# Side-chain replacements in a minibinder against an IS110-like transposase protein

The target is a transposase IS110-like N-terminal domain-containing protein from Bacillaceae.

Target sequence: MEVLIERCAGLDVHSETIVACALIGSKDDGLIKETETFPTMTKDLFRLLKWLEDRDITHIAMESTGVYWKPVFNILEDFFDITLANAQRIKNVPGRKTDVSDAEWIAKLLRYGLIEKSFVPPADIRELRYL

Starting minibinder: DFIEALYELMELKRKLNSGEITFEEFMEAHRELVKKYPEVRRLILKFNFGVGKRRSPEFKRLTQELYEKAQKGDDEALDKFYDKSIEFGKKQ

Here is the predicted structure of the unmutated complex.
Amino acid sequence: MEVLIERCAGLDVHSETIVACALIGSKDDGLIKETETFPTMTKDLFRLLKWLEDRDITHIAMESTGVYWKPVFNILEDFFDITLANAQRIKNVPGRKTDVSDAEWIAKLLRYGLIEKSFVPPADIRELRYL
Amino acid sequence: DFIEALYELMELKRKLNSGEITFEEFMEAHRELVKKYPEVRRLILKFNFGVGKRRSPEFKRLTQELYEKAQKGDDEALDKFYDKSIEFGKKQ
Repeated sequence: MEVLIERCAGLDVHSETIVACALIGSKDDGLIKETETFPTMTKDLFRLLKWLEDRDITHIAMESTGVYWKPVFNILEDFFDITLANAQRIKNVPGRKTDVSDAEWIAKLLRYGLIEKSFVPPADIRELRYL
Repeated sequence: DFIEALYELMELKRKLNSGEITFEEFMEAHRELVKKYPEVRRLILKFNFGVGKRRSPEFKRLTQELYEKAQKGDDEALDKFYDKSIEFGKKQ
């Protein structure tokens, strides 16, 4: 299987916690997996941002189900290429081993280019005018 | 410190998105923020360069060399990068 993204992370976002799993390495190098859990306060999201930046992460994926992803997206969107994915599309990808966490599974799907983007509802049109 | 810099950066983003400040005002404040917190310069500049999807490919192409020099601490490139960013925004 060909690696599409060599420095990526999957985020499993809940109301009070975020589990981040970074997958780092080329096809020819050993894969490095690092996992960390963060609270959801703004200062903790800034620490998540630093954690990702320190690992030179370029691409992130997370589910767009519910509302808890929105504060995370708002902080991270200007620093990383973010894929928002529908939970059913992530669940329906075959081959998940039983010992793989949700964050790691999301990261693996991103790494191998097996994740399709969910539609992101447009921000308020006024918020988009500076682009 | 890092946390303070990010709180200020996110406040600038909020003001821009709400229309409280213009794009030019945002870019001038962003330039001053980078100078105020040199220890997080690389991260703050990454926000403005639009590693995500907020910056067009044309902007990235026109400013790539200046961005890379500014990341390495070249203050002349830093000022030119902001000047070009403001000029590009006026064409929009």

All structures and binding outcomes here are computational estimates, and none has been measured.

## N17M/V51M

Predicted binding after N17M/V51M remains comparable. In binder helix 1, N17 only grazes target R126 and E127, whereas M17 lies against R126 and L128 and makes a backbone hydrogen bond to R126. In helix 3, position 51 trades target F79 for D78 and Y130. The new contacts bring no net advantage, and the starting design remains the current lead.

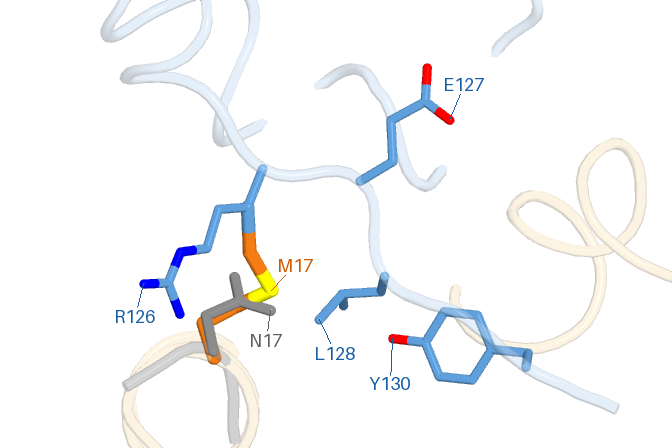
N17M beside target R126, E127, L128 and Y130, with the old side chain gray, the new one orange and target residues blue. The close-ups each come from a single predicted structure, whose polar contacts are dashed; a bond that most other predictions lack is treated as absent in the text.

## F2G/Y7F/L43I

What F2G/Y7F/L43I produces is weaker predicted binding. Glycine gives up the contacts of binder F2 with target F46 and K50. Position 7 keeps target T42 but loses F46, and position 43 keeps target F79 but loses L49 and E53. Thinner coverage of this largely hydrophobic surface is the likely cost.

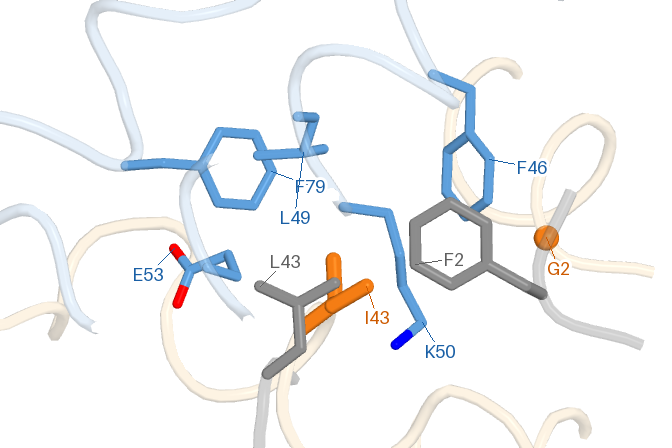
L43I and F2G with target F46, L49, K50, E53 and F79.

## F2V/L9W

The computed reading of F2V/L9W is a probable large loss in affinity. Binder V2 has no steady contact, and W9 hydrogen-bonds to target D78 where leucine touched F79. The binder shifts, gaining contacts with target L131 while losing some with L49 and F79. The smaller valine, the bulky indole or both may unseat it.

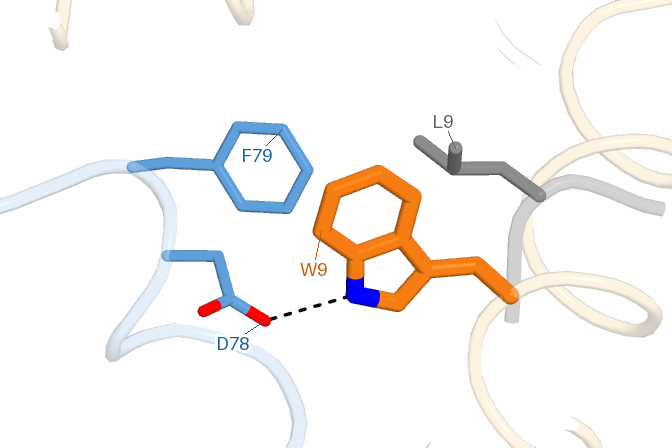
L9W with target D78 and F79.

## L6I/R54K

For L6I/R54K, the predicted effect on binding is neutral. Isoleucine preserves the contacts with target F46 and L49. Binder R54 forms salt bridges with target E77 and D78 and a hydrogen bond to Y130, whereas lysine merely brushes R129. The contacts do not explain why this loss is tolerated, and neither replacement is kept.

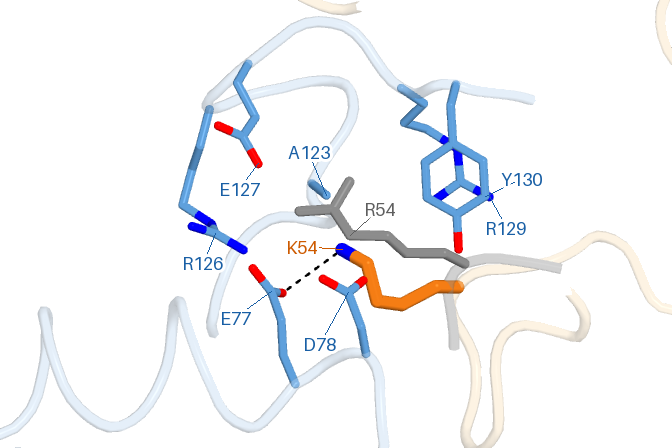
R54K amid target residues including E77, D78, R129 and Y130.

## F2Y/E65P

Mutant F2Y/E65P shows enhanced binding in the prediction. Binder Y2 still rests on target K50 but no longer on F46, while position 65, in helix 4, has no steady target contact before or after. No new contact accounts for the gain, and neither replacement can be credited alone. This mutant becomes the current lead.

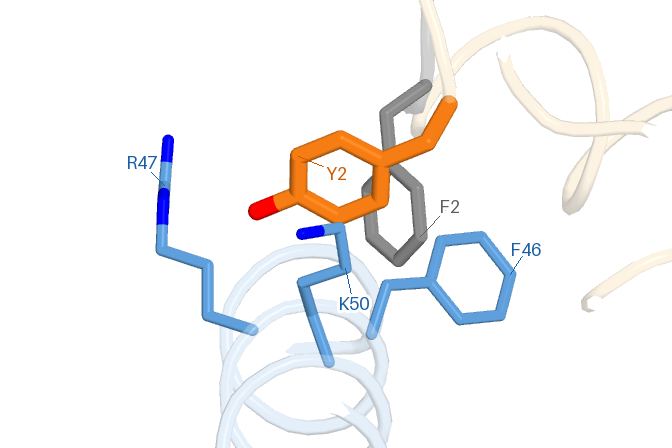
F2Y with target F46, R47 and K50.

## K13N/L43M

With K13N/L43M installed, the binder is expected to be far inferior. It cannot be placed reliably on the target, so its new contacts are unknown. In the current lead, K13 pairs with target E77 and D78 and hydrogen-bonds to the N74 backbone, while binder L43 lies against target L49, E53 and F79. A short, neutral asparagine cannot form those salt bridges, although methionine may share the blame.

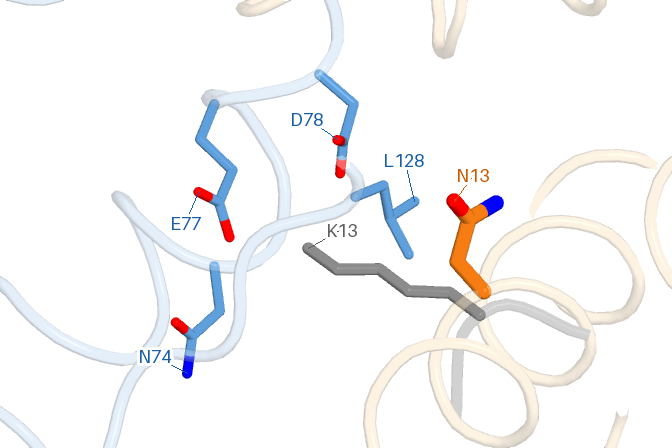
K13N, with the mutant laid onto the earlier design's pose, near target N74, E77, D78 and L128.

## R14Q/P57A/D79E

Modelled binding improves after R14Q/P57A/D79E. These binder positions, in helices 1, 4 and 5, make no steady target contact in either form. The pose shifts, however, and binder Y2 gains a hydrogen bond to the backbone of target F46. The benefit is presumably indirect, perhaps through the arrangement of the helices. All three replacements pass into the current lead.

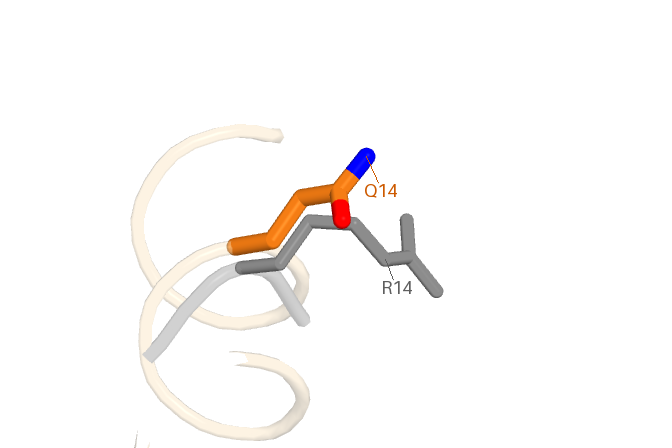
R14Q, with no target residue near enough to be drawn.

## Y7R/L43P/K46A

Y7R/L43P/K46A produces much weaker predicted binding. Binder K46 forms a salt bridge with target E53 and a hydrogen bond to the F79 backbone, and alanine loses both. Position 7 keeps target F46 but loses T42. Binder P43 still touches target E53 and F79, yet proline lacks a backbone NH and may distort helix 3.

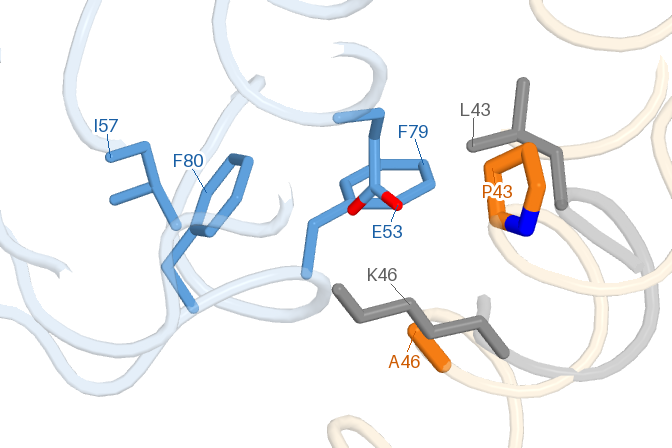
K46A and L43P with target E53, I57, F79 and F80.

## I3E/Y7E

The computed reading of I3E/Y7E is probably no real difference in affinity. Both glutamates still lean on target F46, although position 7 loses T42 and binder M10 loses target F79. These two helix 1 sites appear tolerant, perhaps because the methylene groups of glutamate can meet the ring while its charge stays in water. The current lead is unchanged.

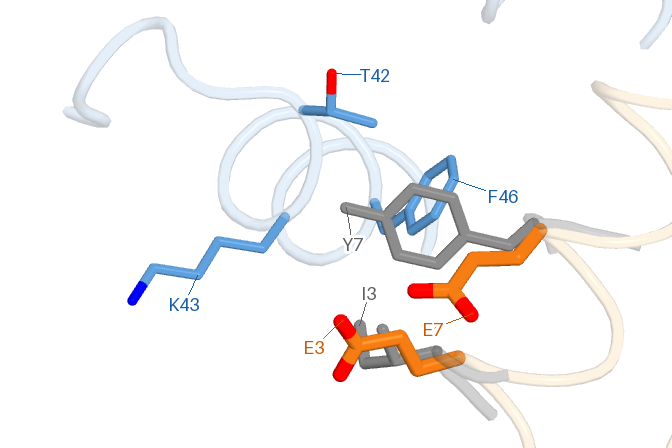
Y7E and I3E with target T42, K43 and F46.

## L9M/L45A

For L9M/L45A, the predicted effect on binding is favorable. Neither leucine has a steady target contact in the current lead; M9 just reaches target F79, and A45 remains without a partner. Binder L6 now meets F79, while Y2 loses its hydrogen bonds to the target backbone. Better seating around F79 may explain the gain, and both replacements join the current lead.

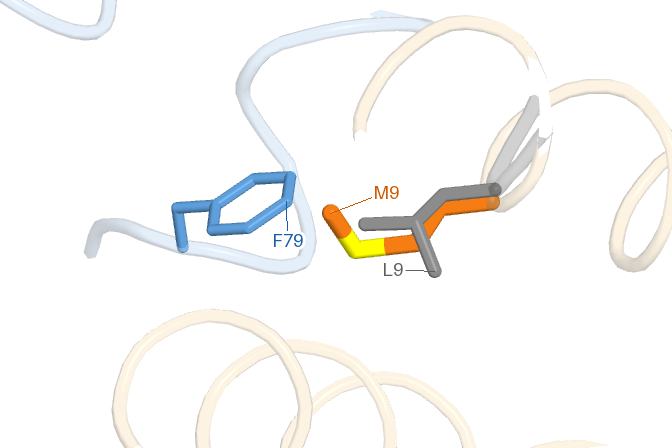
L9M with target F79.

## I3F/Q14N/K46W

Mutant I3F/Q14N/K46W shows diminished binding in the model. Binder F3 adds target R47 to its contact with F46, and N14 gains a hydrogen bond to target Y130. Tryptophan retains the hydrogen bond to the target F79 backbone and reaches F80, but forfeits the E53 salt bridge. Binder L6 also leaves F79. These losses apparently outweigh the additions.

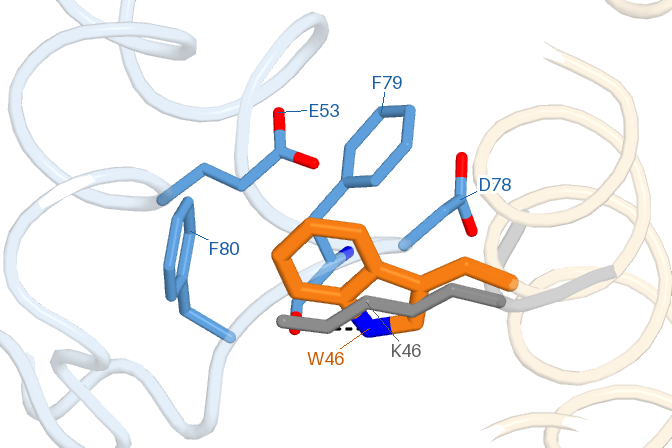
K46W with target E53, D78, F79 and F80.

## Q14R/Y37F

With Q14R/Y37F installed, the binder is expected to be equivalent. Neither position 14 nor loop position 37 engages the target steadily, before or after. The tolerated return of arginine suggests that glutamine is not essential to the earlier gain from R14Q/P57A/D79E. The current lead stands.

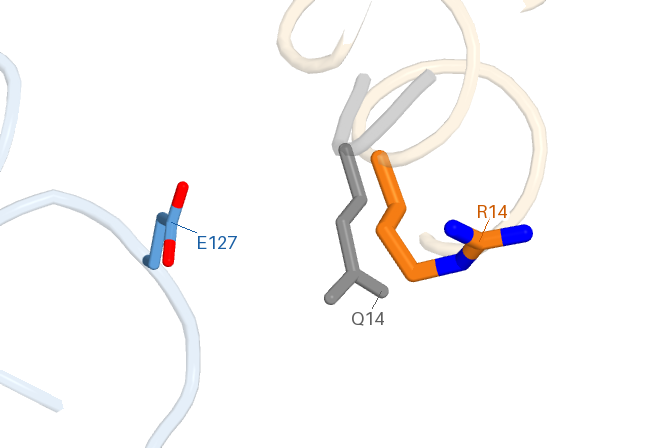
Q14R with target E127.

## L6K/K46F/R54F

Predicted binding deteriorates sharply after L6K/K46F/R54F. The phenylalanines remove the salt bridges from binder position 46 to target E53 and from position 54 to target E77 and D78. The binder adopts a different pose, in which K6 pairs with target D78 and abandons L49 and F79. Placing a charge at a hydrophobic site while removing two that face acids plausibly undoes the original fit.

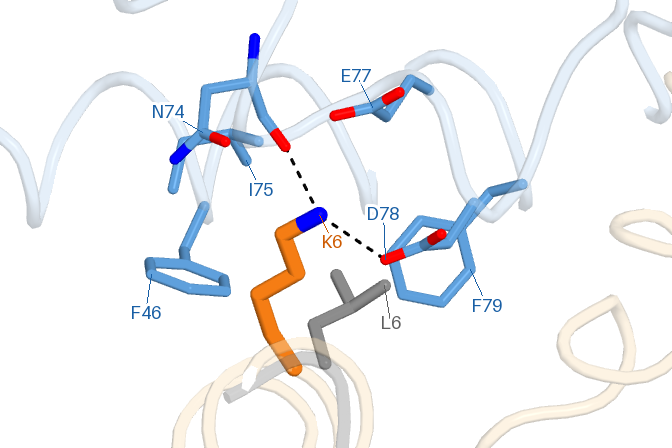
L6K, with the old binder laid onto the new pose, among target F46, N74, I75, E77, D78 and F79.

## L6I/F47N

What L6I/F47N yields is weaker computed binding. Binder I6 holds target F46 and L49 but misses F79, and binder N47 keeps target F79 but loses D78. The earlier tolerance of L6I casts suspicion on the loss of the aromatic ring. However, L6 has since acquired its F79 contact, so isoleucine may now carry a cost too.

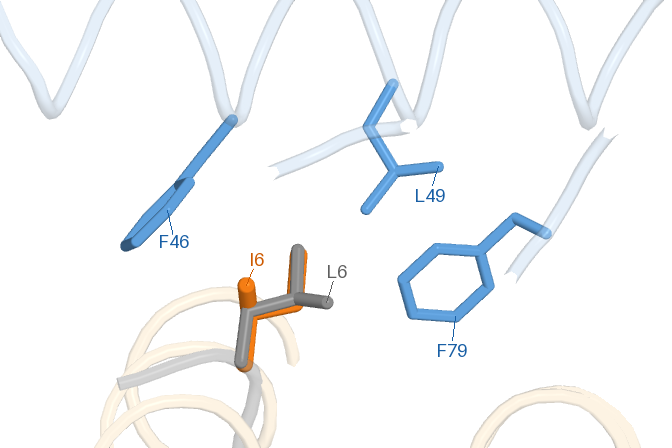
L6I with target F46, L49 and F79.

## L6W/R54N

The model's reading of L6W/R54N is a probable large loss in affinity. Tryptophan exchanges target L49 for I75, also hydrogen-bonding to its backbone, while binder N54 loses the salt bridges to target E77 and D78. The pose shifts, and binder Y7 and M10 both leave target F46, suggesting that the indole is too large to fit without displacing helix 1.

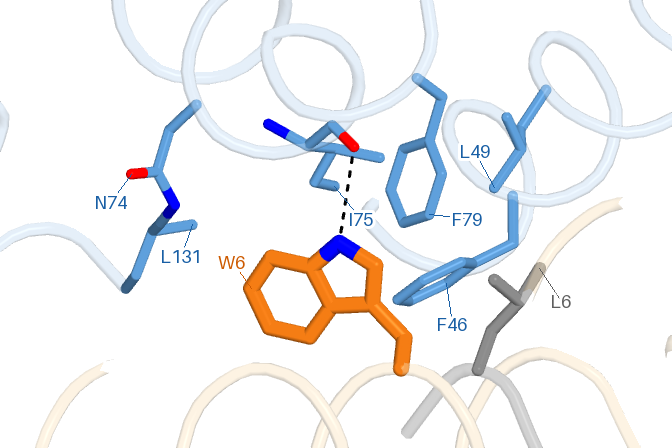
L6W with target F46, L49, N74, I75, F79 and L131.

## N48K/A70V

For N48K/A70V, the predicted effect on binding is strongly unfavorable. Binder N48, in helix 3, has no steady target contact, whereas K48 touches target D78 and hydrogen-bonds to the backbones of D78 and F80. Position 70, in helix 4, stays out of contact. The added bonds do not explain the decline; either larger side chain might disturb the binder's own packing.

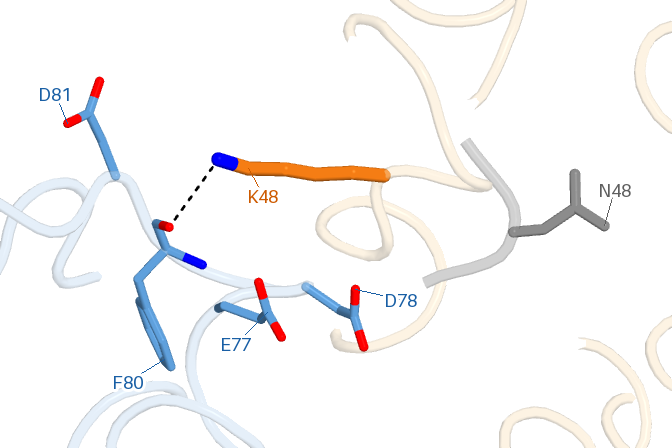
N48K, with the old binder laid onto the new pose, near target E77, D78, F80 and D81.

## L6M/M9H/R54G

Mutant L6M/M9H/R54G shows diminished predicted binding. In a shifted pose, binder M6 retains target F46 but loses L49 and F79, while H9 skims F79 much as methionine does. Glycine removes the salt bridges at position 54, and binder M10 also loses target F79. Poorer hydrophobic packing and lost charge pairing may both contribute.

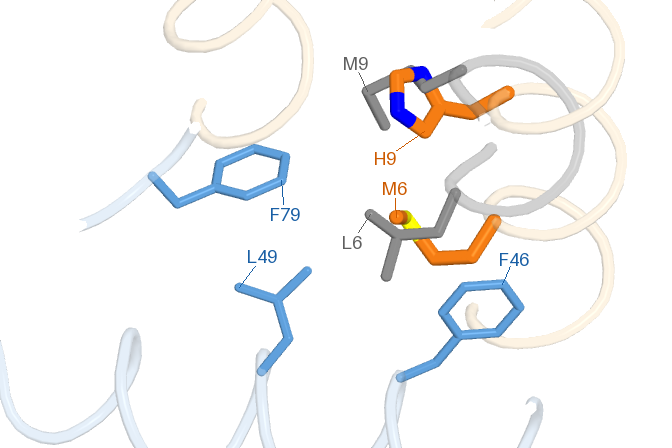
L6M and M9H with target F46, L49 and F79.

## The final design and what the target favors

The best design is the lead established by L9M/L45A. It carries F2Y/L9M/R14Q/L45A/P57A/E65P/D79E and is predicted to bind far better than the starting design, with a confidently modelled interface.

Final sequence: DYIEALYEMMELKQKLNSGEITFEEFMEAHRELVKKYPEVRRLIAKFNFGVGKRRSAEFKRLTQPLYEKAQKGDDEALEKFYDKSIEFGKKQ

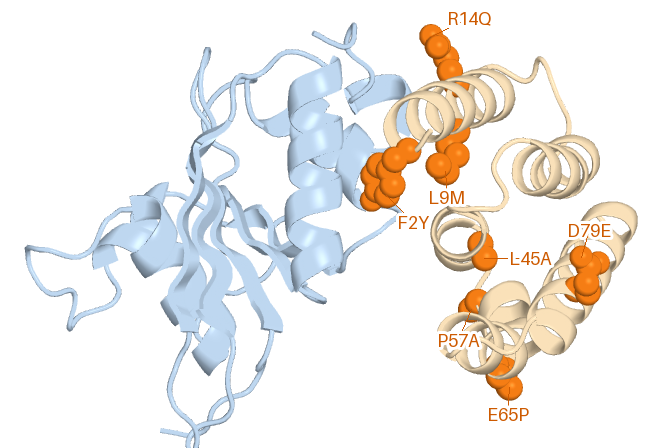
The whole final complex, with the target pale blue, the binder pale orange and side chains that differ from the start as orange spheres.

The predictions favor a hydrophobic face on binder helices 1 and 3 that covers target F46, L49, I75 and F79. It consists of medium-sized nonpolar side chains at L6, M10 and L43 and an aromatic ring at F47, with another ring at position 2 resting on target K50.

Around that face, they favor positive charges: binder K13 toward target E77 and D78, and binder K46 toward target E53, each also bonding to the target backbone. Binder R54 adds salt bridges, although a mutant with lysine there fares as well without them. Every mutant with an uncharged residue at 54 fares worse, but each also alters position 6. Because all replacements come in combinations, these assignments remain inferences.

Binder positions 3 and 7 tolerate glutamate, and the predicted gains come from replacements at the edge of the interface or away from it. The predictions argue against charge or great bulk at position 6, small residues at 2, proline at 43, the N48K/A70V pair and removal of the lysines at 13 and 46, even when new contacts appear in exchange.